Designing a minibinder against Activating signal cointegrator

Target sequence: MTSERRPEVHDLKSDPIPFEDAWSGSKKAEVRVNDRNFQVRDWLFVREFREGRVQDREFMARITHIQSGYGLPENLVVLSFQIHEWYVEGQCVTDEQAPVADAYALDIGP

Starting binder: MKKRELFKKAKKEMKKKKSKEERLEVLAEMVELIKEHLDLDDEDDFDFADALVSQFGREYLGDDDISIDDYLQ

Here is the predicted structure of the unmutated complex.
């Protein structure tokens, strides 16, 4: 690949646990097989996926950095990303509008 | 309309059309929605818009030269 291409949007699925970790902000990087020629400034549209079905949560993120080498298998990359938009049932929920996502942690007794 | 709806709507409409003429209409419609709902002076919004237009032009029209700049004249 000798010429720079225009940004692309990649449609990805994520298992529930890593999805939740990314959604909450604790996970800021994604390990993937580089079968799509990922580049910095590409977008990731990530959908939560459980038992063969997409769920209600999705996010749109921007790739900010790509790491290879350092003992990684040659077909793997680490994609650093920053989430720009969060969606629940197709409706955008920003950081300012998503505080209720942790409400169950406050309300579950004991 | 946010980035999700723009991406999904464009993808859905493009998959429904079979002719180049119909796909060109979808692309033009998508550009109008982009102009209405995104801030093309913002770098992130511009790059997202360019990604949609160029990617769908390539995938559905077989045209590697289409970009958002073609519609901003």
């Amino acid at each position: 690949m000798t010429s720079e291409r225009r940004p692309e949007v990649h449609d990805l699925k994520s298992d529930p646990i890593p999805f939740e970790d990314a959604w909450s902000g604790s996970k800021k990087a994604e390990v993937r097989v580089n079968d799509r020629n990922f580049q910095v400034r590409d977008w990731l549209f990530v959908r939560e996926f459980r038992e063969g079905r997409v769920q209600d949560r999705e996010f749109m993120a921007r790739i900010t950095h790509i790491q290879s080498g350092y003992g990684l298998p040659e077909n793997l990359v680490v994609l650093s990303f920053q989430i720009h938009e969060w969606y629940v049932e197709g409706q955008c929920v920003t950081d300012e509008q998503a505080p209720v996502a942790d409400a169950y942690a406050l309300d579950i007794g004991p | 309309m946010k980035k999700r709806e723009l991406f999904k709507k464009a993808k859905k409409e493009m998959k429904k059309k079979k002719s180049k003429e119909e796909r060109l209409e979808v692309l033009a419609e998508m550009v109008e929605l982009i102009k209405e709902h995104l801030d093309l002076d913002d770098e992130d919004d511009f790059d997202f818009a360019d990604a949609l237009v160029s990617q769908f032009g390539r995938e559905y029209l077989g045209d590697d030269d289409i970009s958002i700049d073609d519609y901003l004249q």

All structures and binding changes described here are computer predictions, with no laboratory measurement behind them.

Mutant 1 is K11R+A51L+D69Q. In the starting binder, the first parent sequence, Lys11 forms a salt bridge with target Asp11, Ala51 rests against target Pro7 and Glu8, and Asp69 grazes target Arg6. The modelled interaction gets much weaker, and no reliable complex emerges. Leucine may be too large for alanine's place, although the three replacements cannot be judged separately.

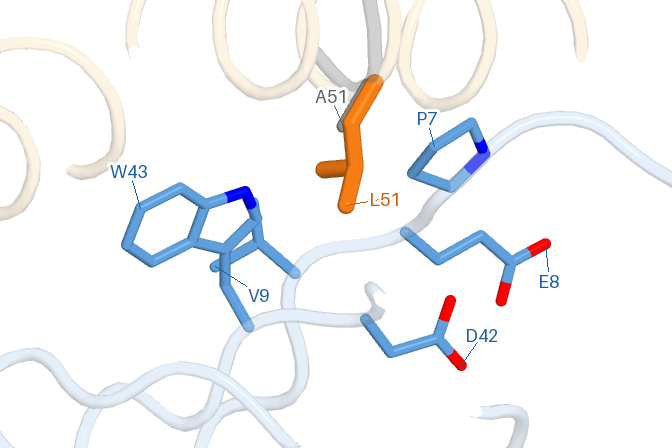
A51L overlaid on the parent's pose near target Pro7 and Glu8, with the old side chain gray, the new one orange and target residues blue. Here and below, any dashes link polar atoms that lie close in one sampled model; the text counts only contacts that most of the models share.

Mutant 2 is K3D+E5H+F7L. Binder Lys3 lies across target Trp43 and Met60 and holds Glu85 by a salt bridge and a backbone hydrogen bond. Binder Glu5 brushes target Gly90, while Phe7 covers target Val9 and Phe45. The combination is computed to be highly unfavorable, leaving the binder's position uncertain. Aspartate would bring negative charge toward Glu85, and leucine offers less hydrophobic surface than phenylalanine; either could contribute.

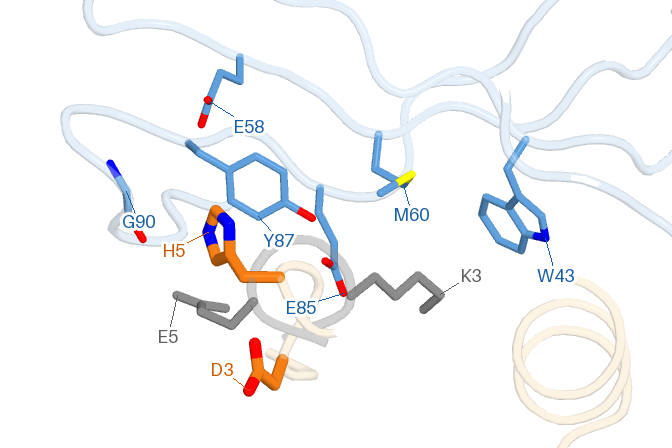
K3D and E5H overlaid on the parent's pose, with target Trp43, Met60, Glu85 and Gly90.

Mutant 3 is F48W+D50V+A51F, all in the binder's third helix. Phe48 sits on target Val9, Trp43 and Met60, Asp50 pairs with target Arg6, and Ala51 meets target Pro7 and Glu8. Predicted affinity falls sharply, with no dependable binding arrangement. Two enlarged side chains may hold the helix away from the target, while valine cannot keep the salt bridge.

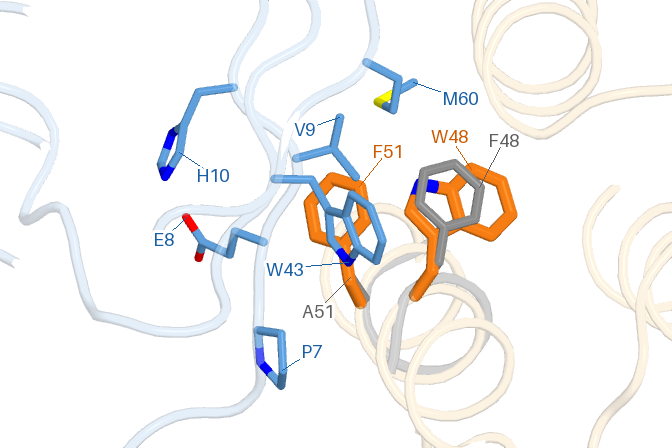
A51F and F48W overlaid on the parent's pose, with target Pro7, Glu8, Val9, Trp43 and Met60.

Mutant 4 is D44L+F48L+Q55E. Binder Asp44 touches target Trp43 and His84 and forms a salt bridge with Arg62. Binder Phe48 occupies the hydrophobic patch around target Trp43, and Gln55 contacts target Glu8 and hydrogen-bonds to the Val9 backbone. These replacements are expected to reduce affinity greatly, and the model cannot place the binder with confidence. Possible causes include losing the polar partner of Arg62, shrinking the aromatic side chain and putting an acid beside Glu8.

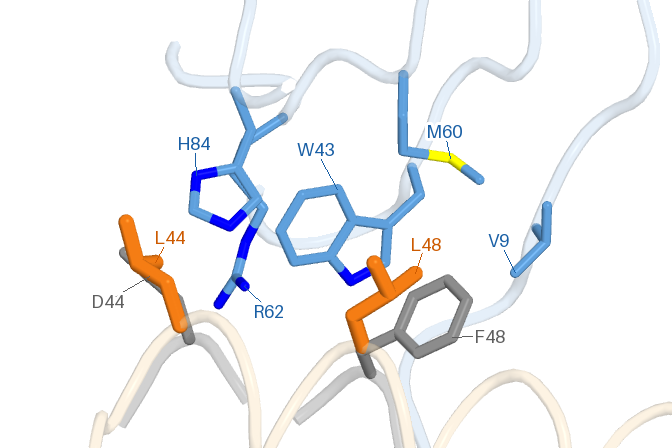
F48L and D44L with target Val9, Trp43, Met60, Arg62 and His84.

Mutant 5 is K2I+K8E+A51I. Binder Lys2 leans on target Glu85 and Cys92, Lys8 touches target Phe45 and pairs with Glu58, and Ala51 adjoins target Pro7 and Glu8. The modelled interaction becomes far weaker. Ile2 now meets target Tyr87, Gln91 and Cys92, and Ile51 keeps alanine's neighbors. The new Glu8 pairs with target Arg47 but sits near target Asp11, while binder Arg4 and Lys11 approach Arg47. These encounters between like charges plausibly outweigh the new salt bridge.

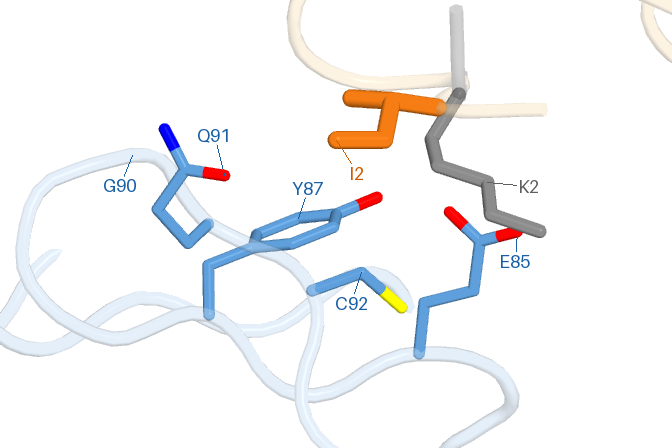
K2I with target Glu85, Tyr87, Gln91 and Cys92.

Mutant 6 is F48Y, which adds a hydroxyl to the binder ring lying on target Val9, Trp43 and Met60. The replacement is computed to be unfavorable. Tyrosine keeps the same partners, but binder Asp47 no longer nestles against target Arg62, and Ala51 loses target Glu8. A polar hydroxyl probably fits this hydrophobic patch poorly and nudges the helix.

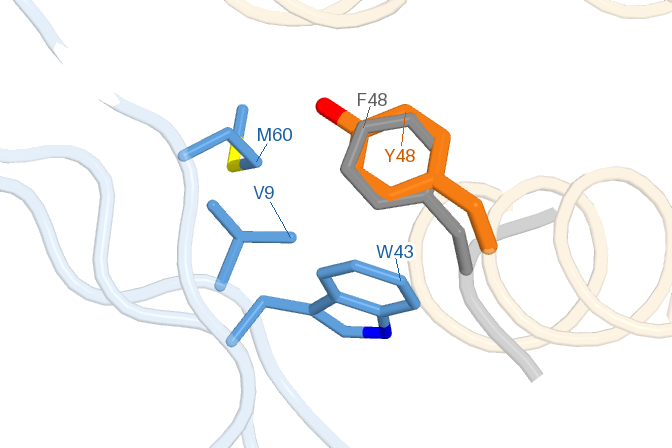
F48Y with target Val9, Trp43 and Met60.

Mutant 7 is K3R+D44N+D47G. Binder Lys3 spans target Trp43, Met60 and Glu85. Asp44 and Asp47 both pair with target Arg62, and Asp47 also reaches target Arg41 and Pro7. The modelled interaction gets stronger, and this becomes the parent sequence. Arg3 preserves lysine's contacts, Asn44 stays against target Trp43 and His84 and hydrogen-bonds to Arg62, and Gly47 only skims the surface. Arginine's broad, flat end may suit the site, or fewer clustered acids may help. Whichever matters, the salt bridges at positions 44 and 47 appear dispensable in this combination.

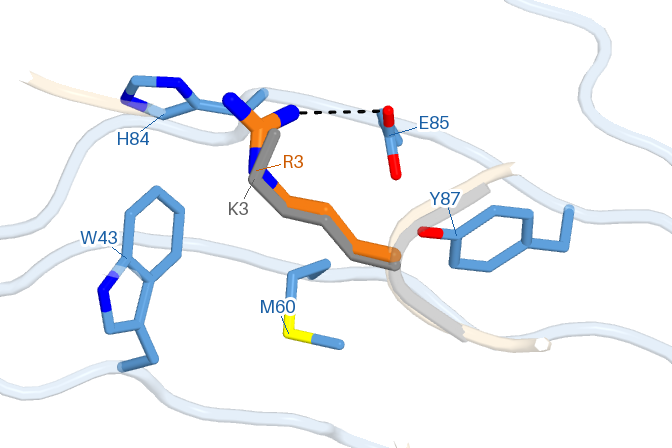
K3R with target Trp43, Met60 and Glu85.

Mutant 8 is E5D, shortening an acidic binder side chain that only brushes target Gly90. It is expected to enhance affinity and is carried forward. Asp5 makes the same marginal contact, but binder Lys8 recovers the salt bridge with target Glu58 seen in the starting design. The effect is probably indirect, perhaps a small adjustment of the first helix.

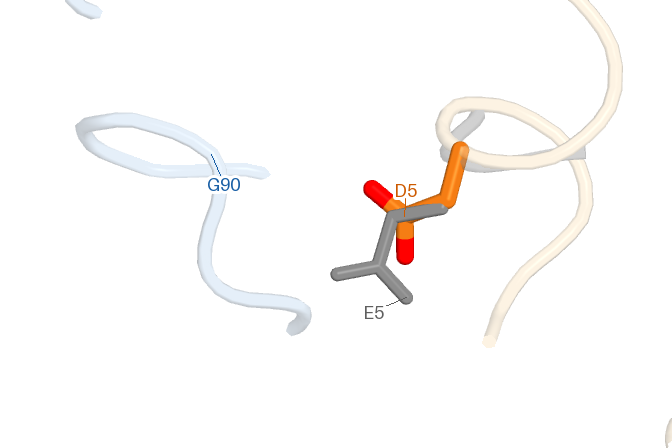
E5D beside target Gly90.

Mutant 9 is R4W. Binder Arg4 runs along target Phe45, Glu58, Tyr87 and Gly90, with a salt bridge to Glu58 and a backbone hydrogen bond to Tyr87. With tryptophan, the modelled interaction is much weaker. Trp4 still meets Phe45 and Tyr87 and hydrogen-bonds to Glu58, but the salt bridge and backbone bond disappear. Binder Phe7 also leaves Phe45, and Lys8 and Lys11 lose their salt bridges. A bulky, neutral ring seems to unsettle the whole first helix.

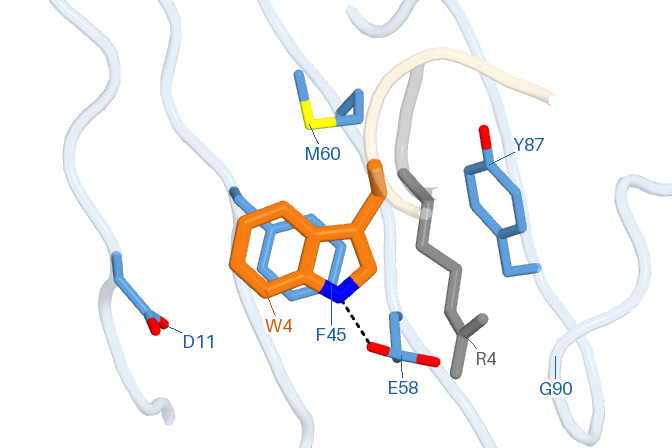
R4W with target Phe45, Glu58, Tyr87 and Gly90.

Mutant 10 is K11N+N44W+D69K. In the parent sequence, Lys11 pairs with target Asp11, Asn44 hydrogen-bonds to target Arg62, and Asp69 now pairs with target Arg6. The set is computed to be strongly unfavorable. Asn11 and Lys69 find no lasting partners, Trp44 lies against target Trp43, Arg62 and His84 without the hydrogen bond, and binder Lys8 nears the like-charged target Arg47. The added aromatic surface apparently cannot repay the lost polar interactions.

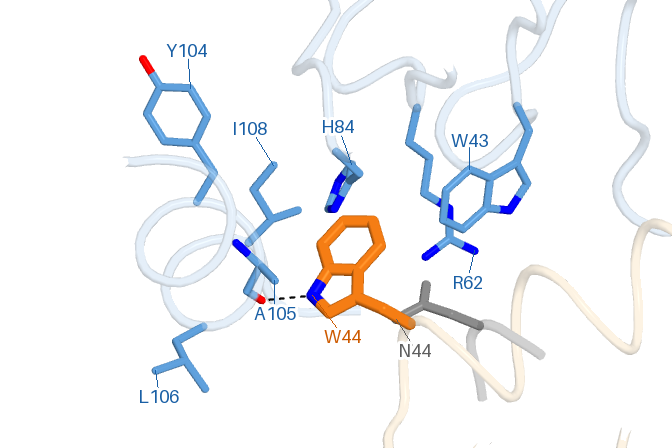
N44W with target Trp43, Arg62 and His84.

Mutant 11 is K2T+R3F+R58K. Binder Lys2 touches target Cys92, Arg3 links target Trp43, Met60 and Glu85, and Arg58 forms a salt bridge with target Glu8. Expected affinity drops steeply, and the binder shifts. Thr2 and Phe3 move to target Gly90, with Phe3 also against Tyr87, while Lys58 hardly reaches Glu8. Binder Arg4 loses target Phe45 and Tyr87, and Asp45 comes close to target Glu85. Losing the positive charge at position 3 may be what lets the binder slide.

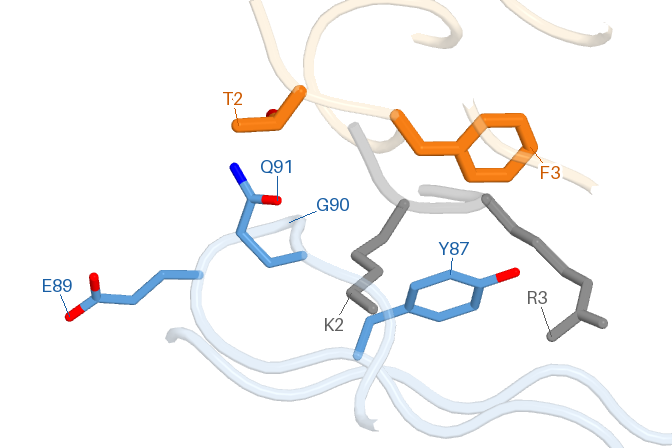
R3F and K2T near target Tyr87 and Gly90, with the parent overlaid on the mutant's pose.

Mutant 12 is R3M+F7V+S67T. Binder Arg3 pairs with target Glu85 beside Trp43 and Met60, Phe7 covers target Val9, Asp11 and Phe45, and Ser67 touches target Arg6. The modelled interaction weakens greatly, and no trustworthy complex is found. Methionine offers length without charge, and valine is much smaller than phenylalanine, so the first helix may lose both electrostatic and hydrophobic support.

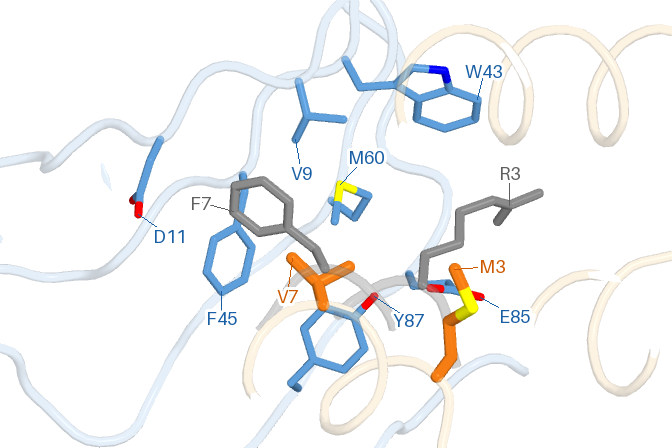
R3M and F7V overlaid on the parent's pose, with target Val9, Trp43, Phe45, Met60 and Glu85.

Mutant 13 is M14A+M30I+E59K, one replacement in each binder helix. None of the original residues touches the target consistently. The combination is computed to be favorable and becomes the parent sequence. The new residues also stay clear of the target, so contacts do not explain the gain. Changes in the binder's internal packing or overall charge are possible causes.

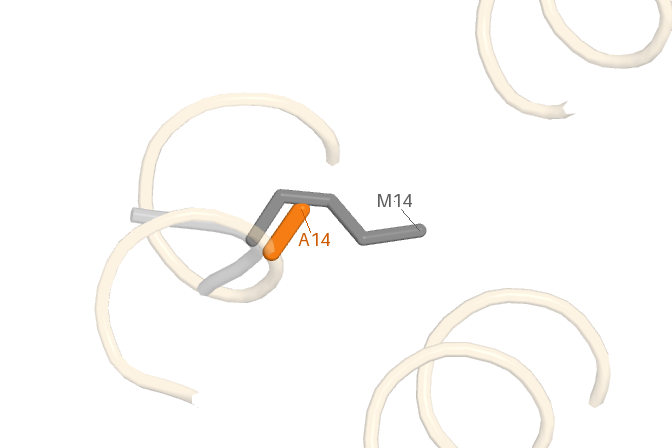
M14A, with no target residue close enough to be drawn.

Mutant 14 is R4E+D50S+A51L. Binder Arg4 bonds with target Glu58 and Tyr87, Asp50 now just grazes target Pro7, and Ala51 rests on target Pro7 and Glu8. A large reduction in affinity is expected, and the binder's placement is unresolved. Charge reversal beside Glu58 and crowding at position 51 are both plausible explanations.

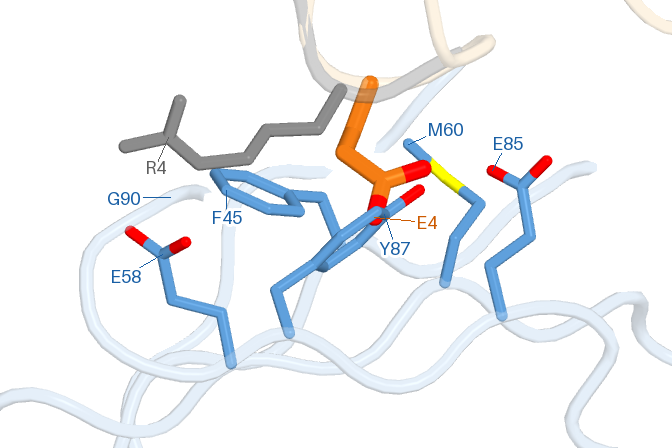
R4E overlaid on the parent's pose, with target Phe45, Glu58 and Tyr87.

Mutant 15 is R4K+F7L+A51L. Binder Arg4 and Phe7 share target Phe45, Arg4 also pairs with Glu58, and Ala51 sits by target Pro7 and Glu8. The modelled interaction gets far weaker, without a credible bound arrangement. Each replacement preserves charge or hydrophobicity, which suggests that shape matters too, though no single one can be blamed.

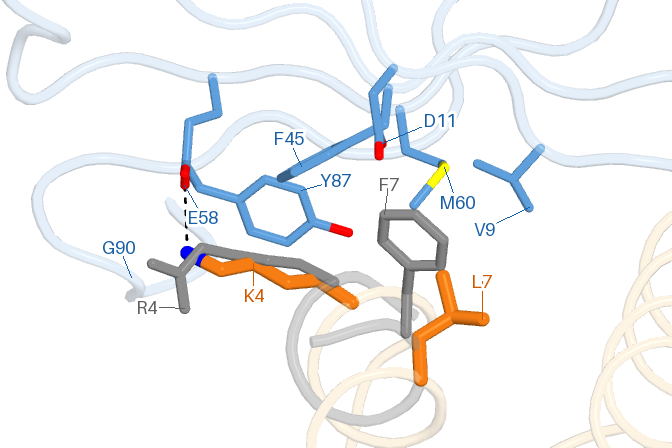
R4K and F7L with target Val9, Phe45, Glu58 and Tyr87.

Mutant 16 is K2Y+R4F+F48L. Binder Lys2 contacts target Glu85 and Cys92, Arg4 holds target Glu58 and Tyr87, and Phe48 covers target Val9, Trp43 and Met60. Together the replacements are computed to be very unfavorable. Tyr2 moves to target Gln91, Phe4 only skims Tyr87 and Gly90, and Leu48 loses Val9. Binder Arg3 also gives up Trp43, Met60 and its backbone bond to Glu85, suggesting that the start of the first helix has lifted away.

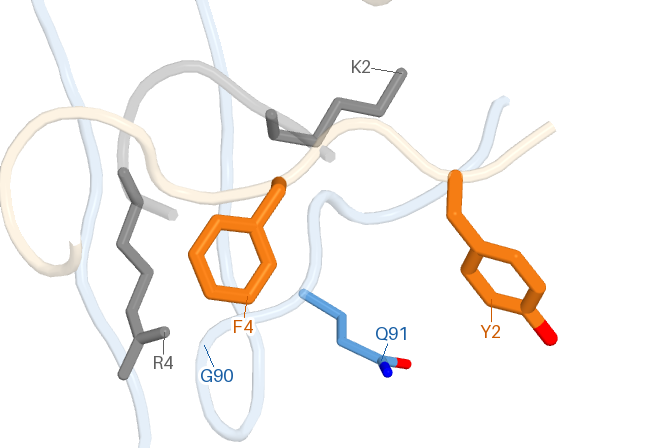
R4F and K2Y near target Gly90 and Gln91, with the parent overlaid on the mutant's pose.

Mutant 17 is R4E alone, reversing the charge of the binder residue that pairs with target Glu58 and lies along Phe45 and Tyr87. Predicted affinity is greatly reduced. Glu4 keeps Phe45 and the backbone bond to Tyr87 but brings its negative charge close to Glu58, and binder Phe7 loses target Asp11. Since much of the packing survives, repulsion in place of attraction is the likeliest cause.

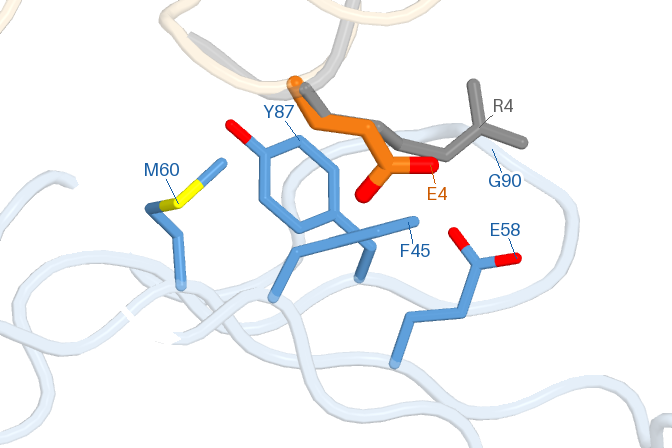
R4E with target Phe45, Glu58 and Tyr87.

The best design overall is mutant 13, which carries K3R+E5D+M14A+M30I+D44N+D47G+E59K. Its interface is confidently predicted, and its modelled interaction is much stronger than that of the starting binder.

Final binder: MKRRDLFKKAKKEAKKKKSKEERLEVLAEIVELIKEHLDLDDENDFGFADALVSQFGRKYLGDDDISIDDYLQ

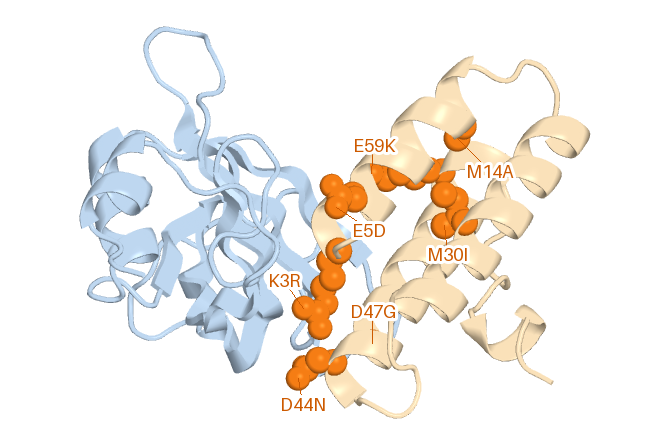
The final complex, with the target pale blue, the binder pale orange and side chains that differ from the start as orange spheres.

For this target, the predictions favor a first helix that presents long, positive side chains to an acidic surface. Binder Arg4, facing target Glu58, Phe45 and Tyr87, has the clearest support, since tryptophan or glutamate alone is computed to be very costly. Binder Arg3 serves target Glu85, and Lys8 and Lys11 pair with target Glu58 and Asp11. In the third helix, Arg58 does the same for target Glu8.

The predictions also favor phenylalanine at binder positions 7 and 48, covering target Val9, Phe45, Trp43 and Met60, where even an added hydroxyl at 48 is unfavorable. Around them, the best design has a small polar residue at 44 for target Arg62, glutamine at 55 for the target Val9 backbone, alanine at 51 against target Pro7 and Glu8, and aspartate at the peripheral position 5.

The modelled results argue against acids facing target Glu58 or Glu85, aromatic rings in place of Arg3 or Arg4, smaller substitutes for the two phenylalanines, and bulk at 44 or 51. Apart from the evidence at positions 4, 5 and 48, these preferences rest on contacts and combined replacements, and so remain more tentative.